Substitutions in a helical minibinder against Mini-ribonuclease 3

A lone tyrosine is the only aromatic residue at this site on Mini-ribonuclease 3, a target from Bacillota. It sits on a largely helical surface that mixes aliphatic side chains with acidic and basic ones. All structures and binding effects here are computed predictions, not experimental findings.

Target: MNESGNVLAFIGDAVLSLQVREYLVSKGVSQLSRLQQQSTRFVSASAQAEFMVSLIESDLLNETEVNVYKRGRNAKSKSVAKNADVITYRIATGFEALWGYLYLEGHHKRLDQLWSEFIKKVESQ

Starting binder, 87 residues: GVDELRDLIAEFRDILANIGDSEELQQRAIDVFAAIEDEYDALADAGEVDDEVLDLFADVAEEADDNLGLPEVRYYIRRIRRARARQ

The binder meets the target mainly through helices 2 and 4. Each trial is made from the running best and compared with it, beginning with the starting design.

1. Y75Q replaces a helix 4 tyrosine that rests against the target's Val66. The variant is predicted to bind more weakly and is dropped. It has no reliable pose, but a smaller, polar amide plausibly covers valine less well than an aromatic ring does.

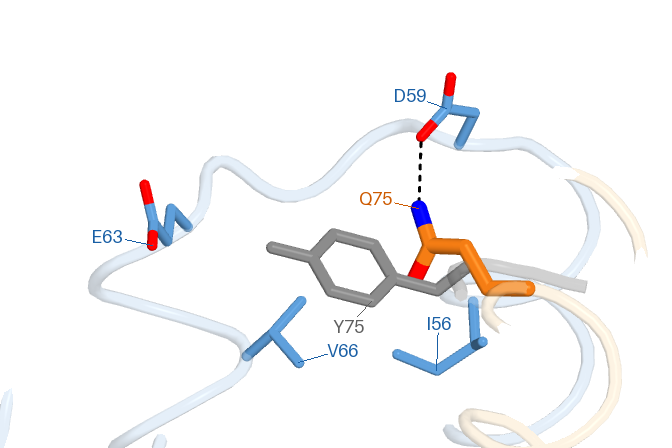
Y75Q near the target's Ile56, Asp59, Glu63 and Val66, with the old side chain gray, the new one orange and target residues blue. In every panel, a dashed line is a polar contact in that particular model; some don't hold up in repeat predictions, and the text doesn't count them.

2. Q27K/Y76F changes Gln27 on helix 2, which touches the target's Val86 and hydrogen-bonds to its Arg90, and Tyr76 on helix 4, which hydrogen-bonds to target Lys70. The pair is a predicted loss, with an uncertain placement. Lysine would bring positive charge toward Arg90 and phenylalanine lacks the hydroxyl, so either could be responsible.

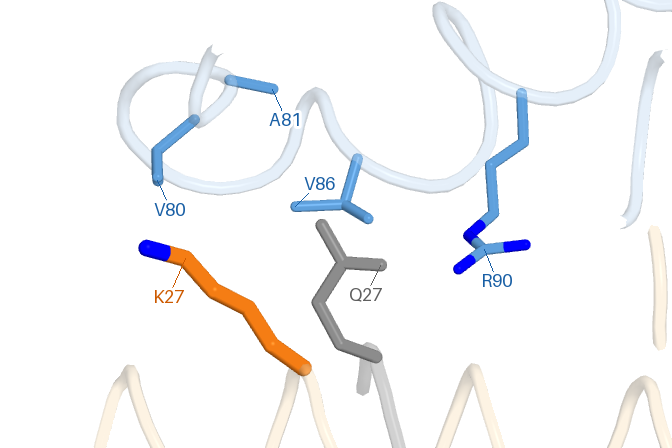
Q27K with the target's Val80, Ala81, Val86 and Arg90.

3. Y76H alters only the tyrosine that hydrogen-bonds to the target's Lys70. It comes out behind in the prediction, and no trustworthy pose emerges. Histidine can form hydrogen bonds too, but its shorter reach may leave the lysine without a partner here.

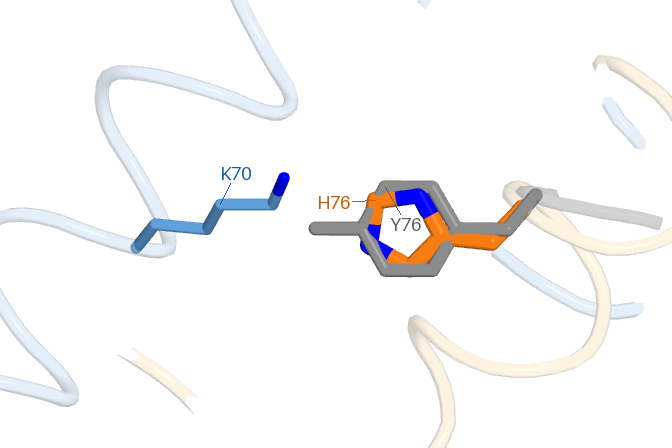
Y76H beside the target's Lys70.

4. E23D/Y75K shortens Glu23 on helix 2, which leans on the target's Val86, and replaces Tyr75, which covers target Val66. This design is predicted to bind worse. Its contacts cannot be read with confidence, though both substitutions could take nonpolar surface away from a valine.

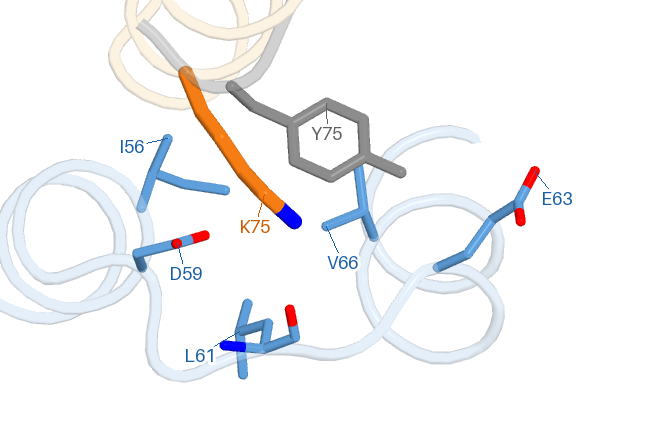
Y75K, laid onto the earlier design's pose, with the target's Ile56, Asp59, Leu61, Glu63 and Val66.

5. E37R reverses the charge of a helix 2 glutamate that lies along the target's Lys70 and forms a salt bridge with its Arg73. The result is a predicted loss, without a settled pose. Repulsion is the likely cause, since the arginine would face basic neighbours.

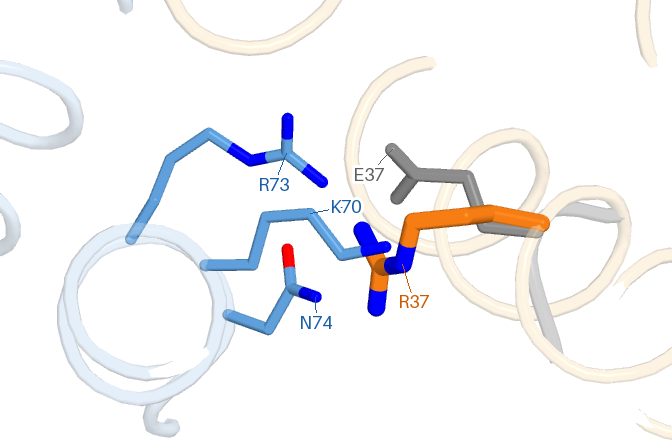
E37R, laid onto the earlier design's pose, with the target's Lys70, Arg73 and Asn74.

6. D41Q/E72Y replaces Asp41 on helix 2, salt-bridged to the target's Lys70, and Glu72 on helix 4, salt-bridged to its Arg73. The variant is predicted to bind more weakly and cannot be placed reliably. Losing negative charge opposite this basic patch probably hurts, but the share of each substitution is unknown.

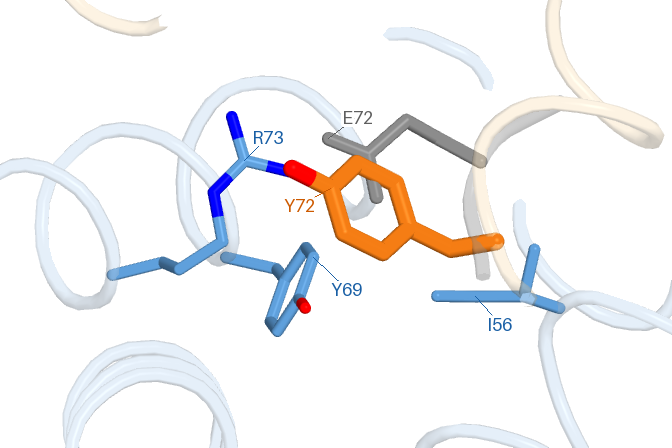
E72Y with the target's Ile56, Tyr69 and Arg73.

7. P71L/E72R changes the start of helix 4, where Pro71 nestles among the target's Val53, Ile56 and Ile91 and Glu72 pairs with its Arg73. The combination comes out behind in the prediction, so the starting design remains the running best. The pose is uncertain: leucine may crowd the proline's niche, and arginine may repel Arg73.

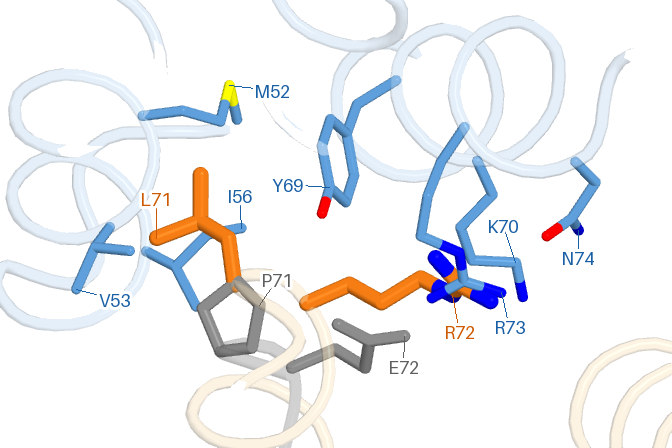
P71L/E72R, laid onto the earlier design's pose, with the target's Met52, Val53, Ile56, Tyr69, Lys70, Arg73 and Asn74.

8. R74L/Y75W replaces helix 4 neighbours: Arg74, which lies against the target's Glu57 and forms a salt bridge with it, and Tyr75, which touches target Val66. The design is predicted to bind far more tightly and becomes the running best. Leu74 contacts the target's Ile56 and Glu57, while Trp75 spreads over Ile56, Glu63 and Val66 and hydrogen-bonds to the backbone of Leu61. The binder's Pro71 and Glu72 also reach target Tyr69, and its Arg78 gains a hydrogen bond to the Glu57 backbone. Fuller burial of Ile56 probably outweighs the lost salt bridge, although the credit belongs to the pair.

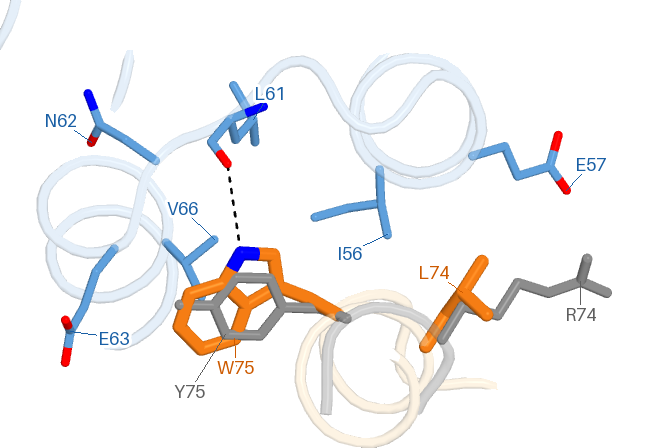
R74L/Y75W with the target's Ile56, Glu57, Leu61, Asn62, Glu63 and Val66.

9. L74K puts a positive charge in place of the leucine touching the target's Ile56 and Glu57. It is predicted to bind worse. Lysine restores a salt bridge with Glu57 but leaves Ile56, and the binder's Trp75 loses its hydrogen bond to target Leu61. This suggests that nonpolar fit matters more here than charge pairing.

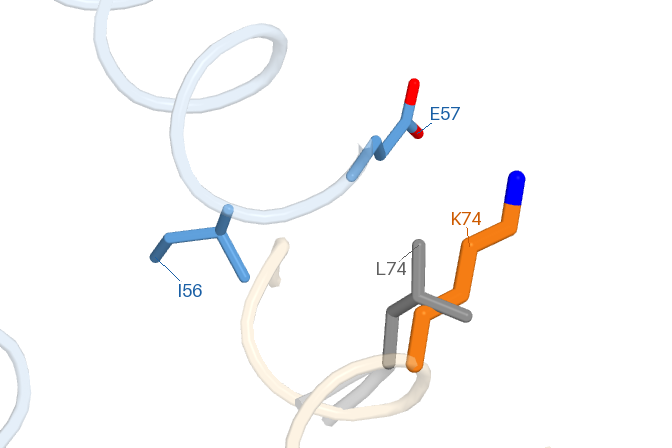
L74K with the target's Ile56 and Glu57.

10. P71Q replaces the proline seated among the target's Val53, Ile56, Tyr69 and Ile91. A large predicted loss follows, with no dependable pose. Glutamine would put a polar group in a hydrophobic hollow, and it lacks the rigid ring that may help set the start of helix 4.

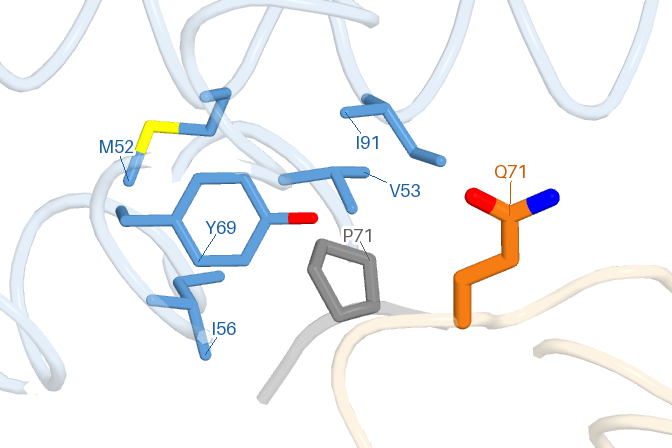
P71Q with the target's Met52, Val53, Ile56, Tyr69 and Ile91.

11. A34G/D59A trims Ala34 on helix 2, which only grazes the target's Arg73 and Asn74, and the binder's own Asp59 on helix 3, which has no lasting target contact. The pair comes out ahead in the prediction and is carried forward. Gly34 still just brushes the same residues and Ala59 stays out of the interface, but the binder's loop residue Leu70 now touches target Arg73. A small shift in seating is possible, though the contacts do not clearly explain the gain.

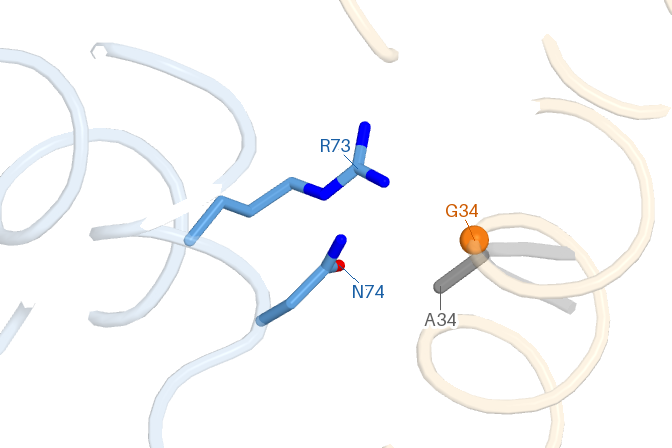
A34G with the target's Arg73 and Asn74.

12. R79Q neutralises a helix 4 arginine that forms a salt bridge with the target's Glu63. The variant is predicted to bind more weakly. Gln79 makes no consistent target contact, so the missing charge pair is the simplest explanation.

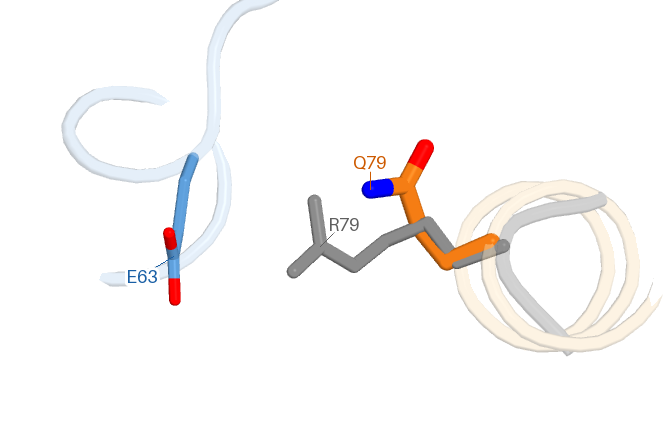
R79Q beside the target's Glu63.

13. D38E/L74I lengthens Asp38 on helix 2, which skims the target's Lys70, and moves the branch point of Leu74, which contacts target Ile56 and Glu57. The design is predicted to bind far worse. Glu38 finds no stable partner, Ile74 keeps only Glu57, and the binder's Trp75 also parts from Ile56. Isoleucine's shape may fit poorly, though a contribution from D38E cannot be excluded.

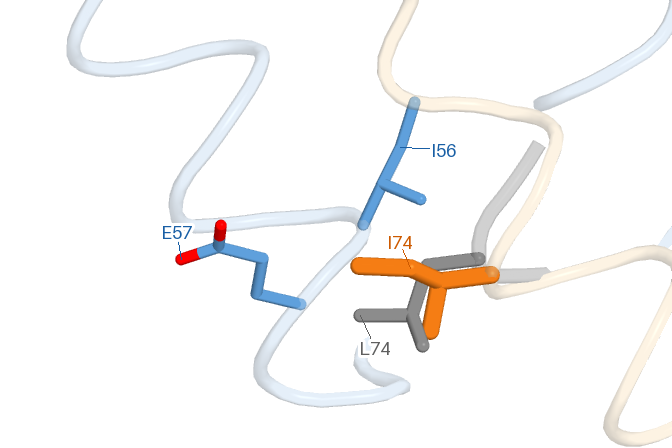
L74I with the target's Ile56 and Glu57.

14. E23T/E72Q changes Glu23, which rests on the target's Val86, and Glu72, which touches its Tyr69 and pairs with its Arg73. The variant comes out far behind in the prediction, with its placement unresolved. Glutamine keeps the size of Glu72 without the charge, which points to the salt bridge, but Thr23 may also fall short of Val86.

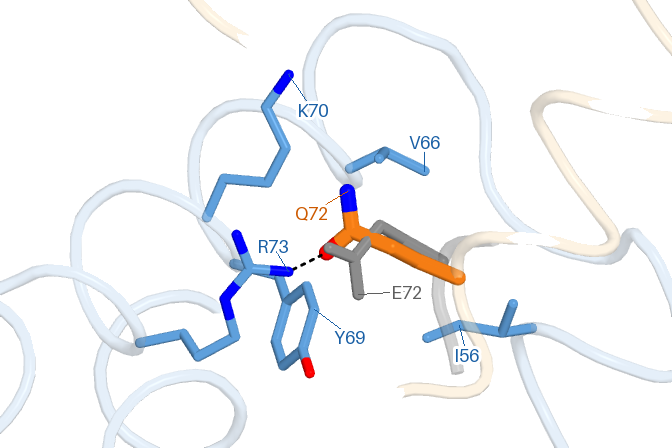
E72Q with the target's Ile56, Val66, Tyr69, Lys70 and Arg73.

15. D41E adds a methylene to the aspartate that forms a salt bridge with the target's Lys70. The outcome is a large predicted loss. Glu41 gives up that bridge and sits near the like-charged target Glu63, while the binder's Ile30 loses contact with target Arg73. The longer side chain seems to carry the same charge to a less suitable spot.

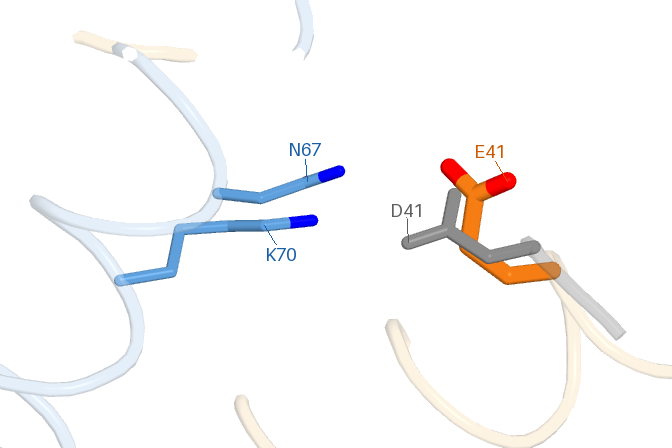
D41E with the target's Asn67 and Lys70.

16. Y76R/R78K replaces Tyr76, hydrogen-bonded to the target's Lys70, and Arg78 on helix 4, which lies against target Asp59, pairs with its charge and hydrogen-bonds to the backbone of Ile56 and Glu57. This design is predicted to bind much more weakly and has no credible pose. Arg76 could repel Lys70, and lysine is unlikely to reproduce the spread of hydrogen bonds that a guanidinium group offers.

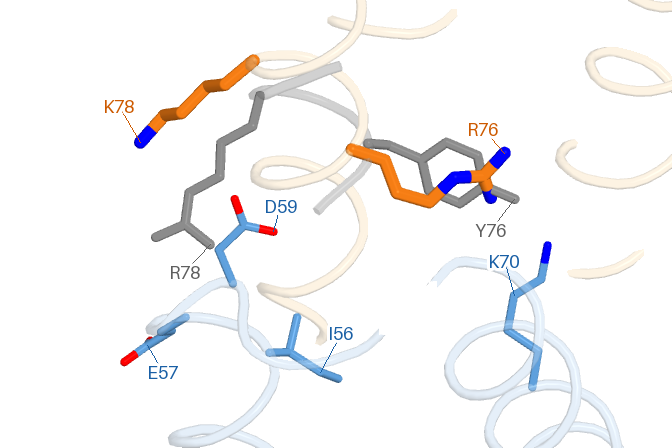
Y76R/R78K with the target's Ile56, Glu57, Asp59 and Lys70.

17. Q27D puts an acid in place of the glutamine that touches the target's Val86 and hydrogen-bonds to its Arg90. It is a predicted gain and joins the running best. Asp27 keeps the Val86 contact and engages Arg90 through a salt bridge and a backbone hydrogen bond. The binder's Gln26 shifts from target Val86 to Ile87, and its Asp45 comes near the like-charged target Glu63. The new charge pair probably outweighs that repulsion.

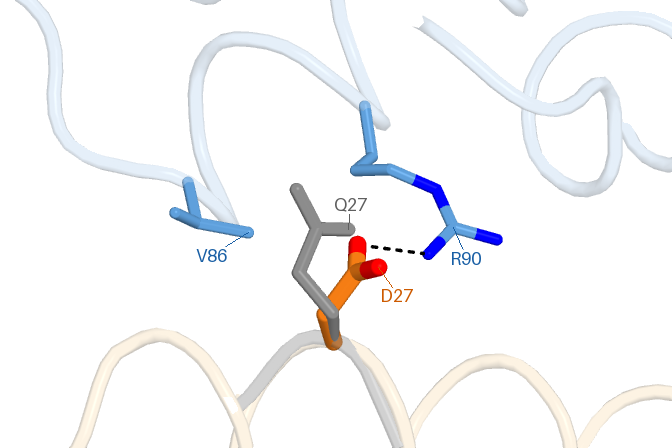
Q27D with the target's Val86 and Arg90.

18. D41E, now alongside Asp27, again lengthens the aspartate paired with the target's Lys70. It is predicted to bind far worse. Glu41 only brushes Lys70, and the binder's Leu74 and Trp75 both lose target Ile56, although its Asp45 is no longer close to Glu63. As in trial 15, the extra length appears to break the salt bridge and disturb packing elsewhere.

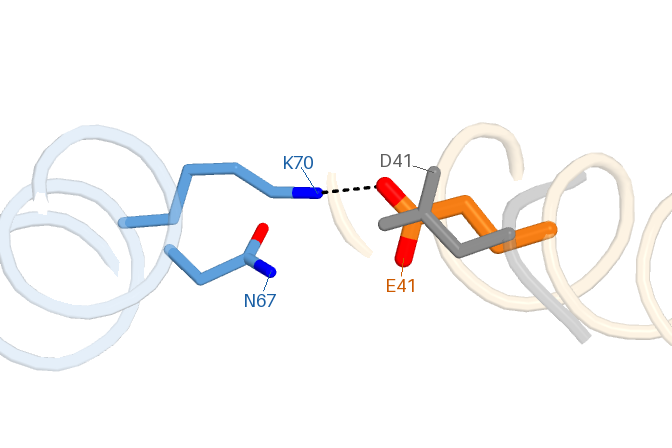
D41E in the Asp27 design, with the target's Asn67 and Lys70.

The best design overall is that of trial 17, carrying Q27D/A34G/D59A/R74L/Y75W. It is predicted to bind far more tightly than the start, and its modelled interface is confident.

Final binder: GVDELRDLIAEFRDILANIGDSEELQDRAIDVFGAIEDEYDALADAGEVDDEVLDLFAAVAEEADDNLGLPEVLWYIRRIRRARARQ

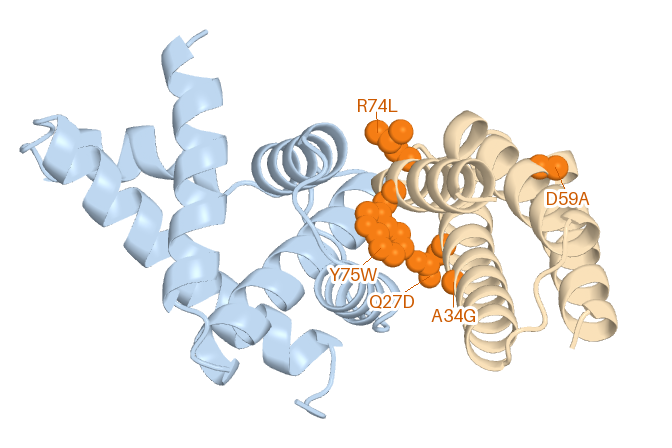
The whole final complex, with the target pale blue, the binder pale orange and side chains that differ from the start as orange spheres.

Against this target, the predictions favor close nonpolar packing around Ile56, supplied by the binder's Pro71, Leu74 and Trp75. Position 71 suits a compact ring, position 74 suits leucine, and position 75 suits a large aromatic that can also hydrogen-bond to the target's backbone. The binder's Ile30 and Leu68 cover target Ile87, but were not varied.

Around that core, the predictions favor complementary charge. Acids at binder positions 27, 37, 41 and 72 face the target's Arg90, Arg73 and Lys70, with Tyr76 adding a hydrogen bond to Lys70. The binder's Arg78 and Arg82 meet target Asp59. Arg79 also fares better than glutamine, although its bridge to Glu63 is not among the final contacts.

The substitutions to avoid, by these predictions, are glutamine at 71 or 75, lysine at 74, histidine at 76, arginine at 37 and glutamate at 41. The case for keeping Glu23, Glu72 and Arg78 is less certain, because each was changed only alongside another residue.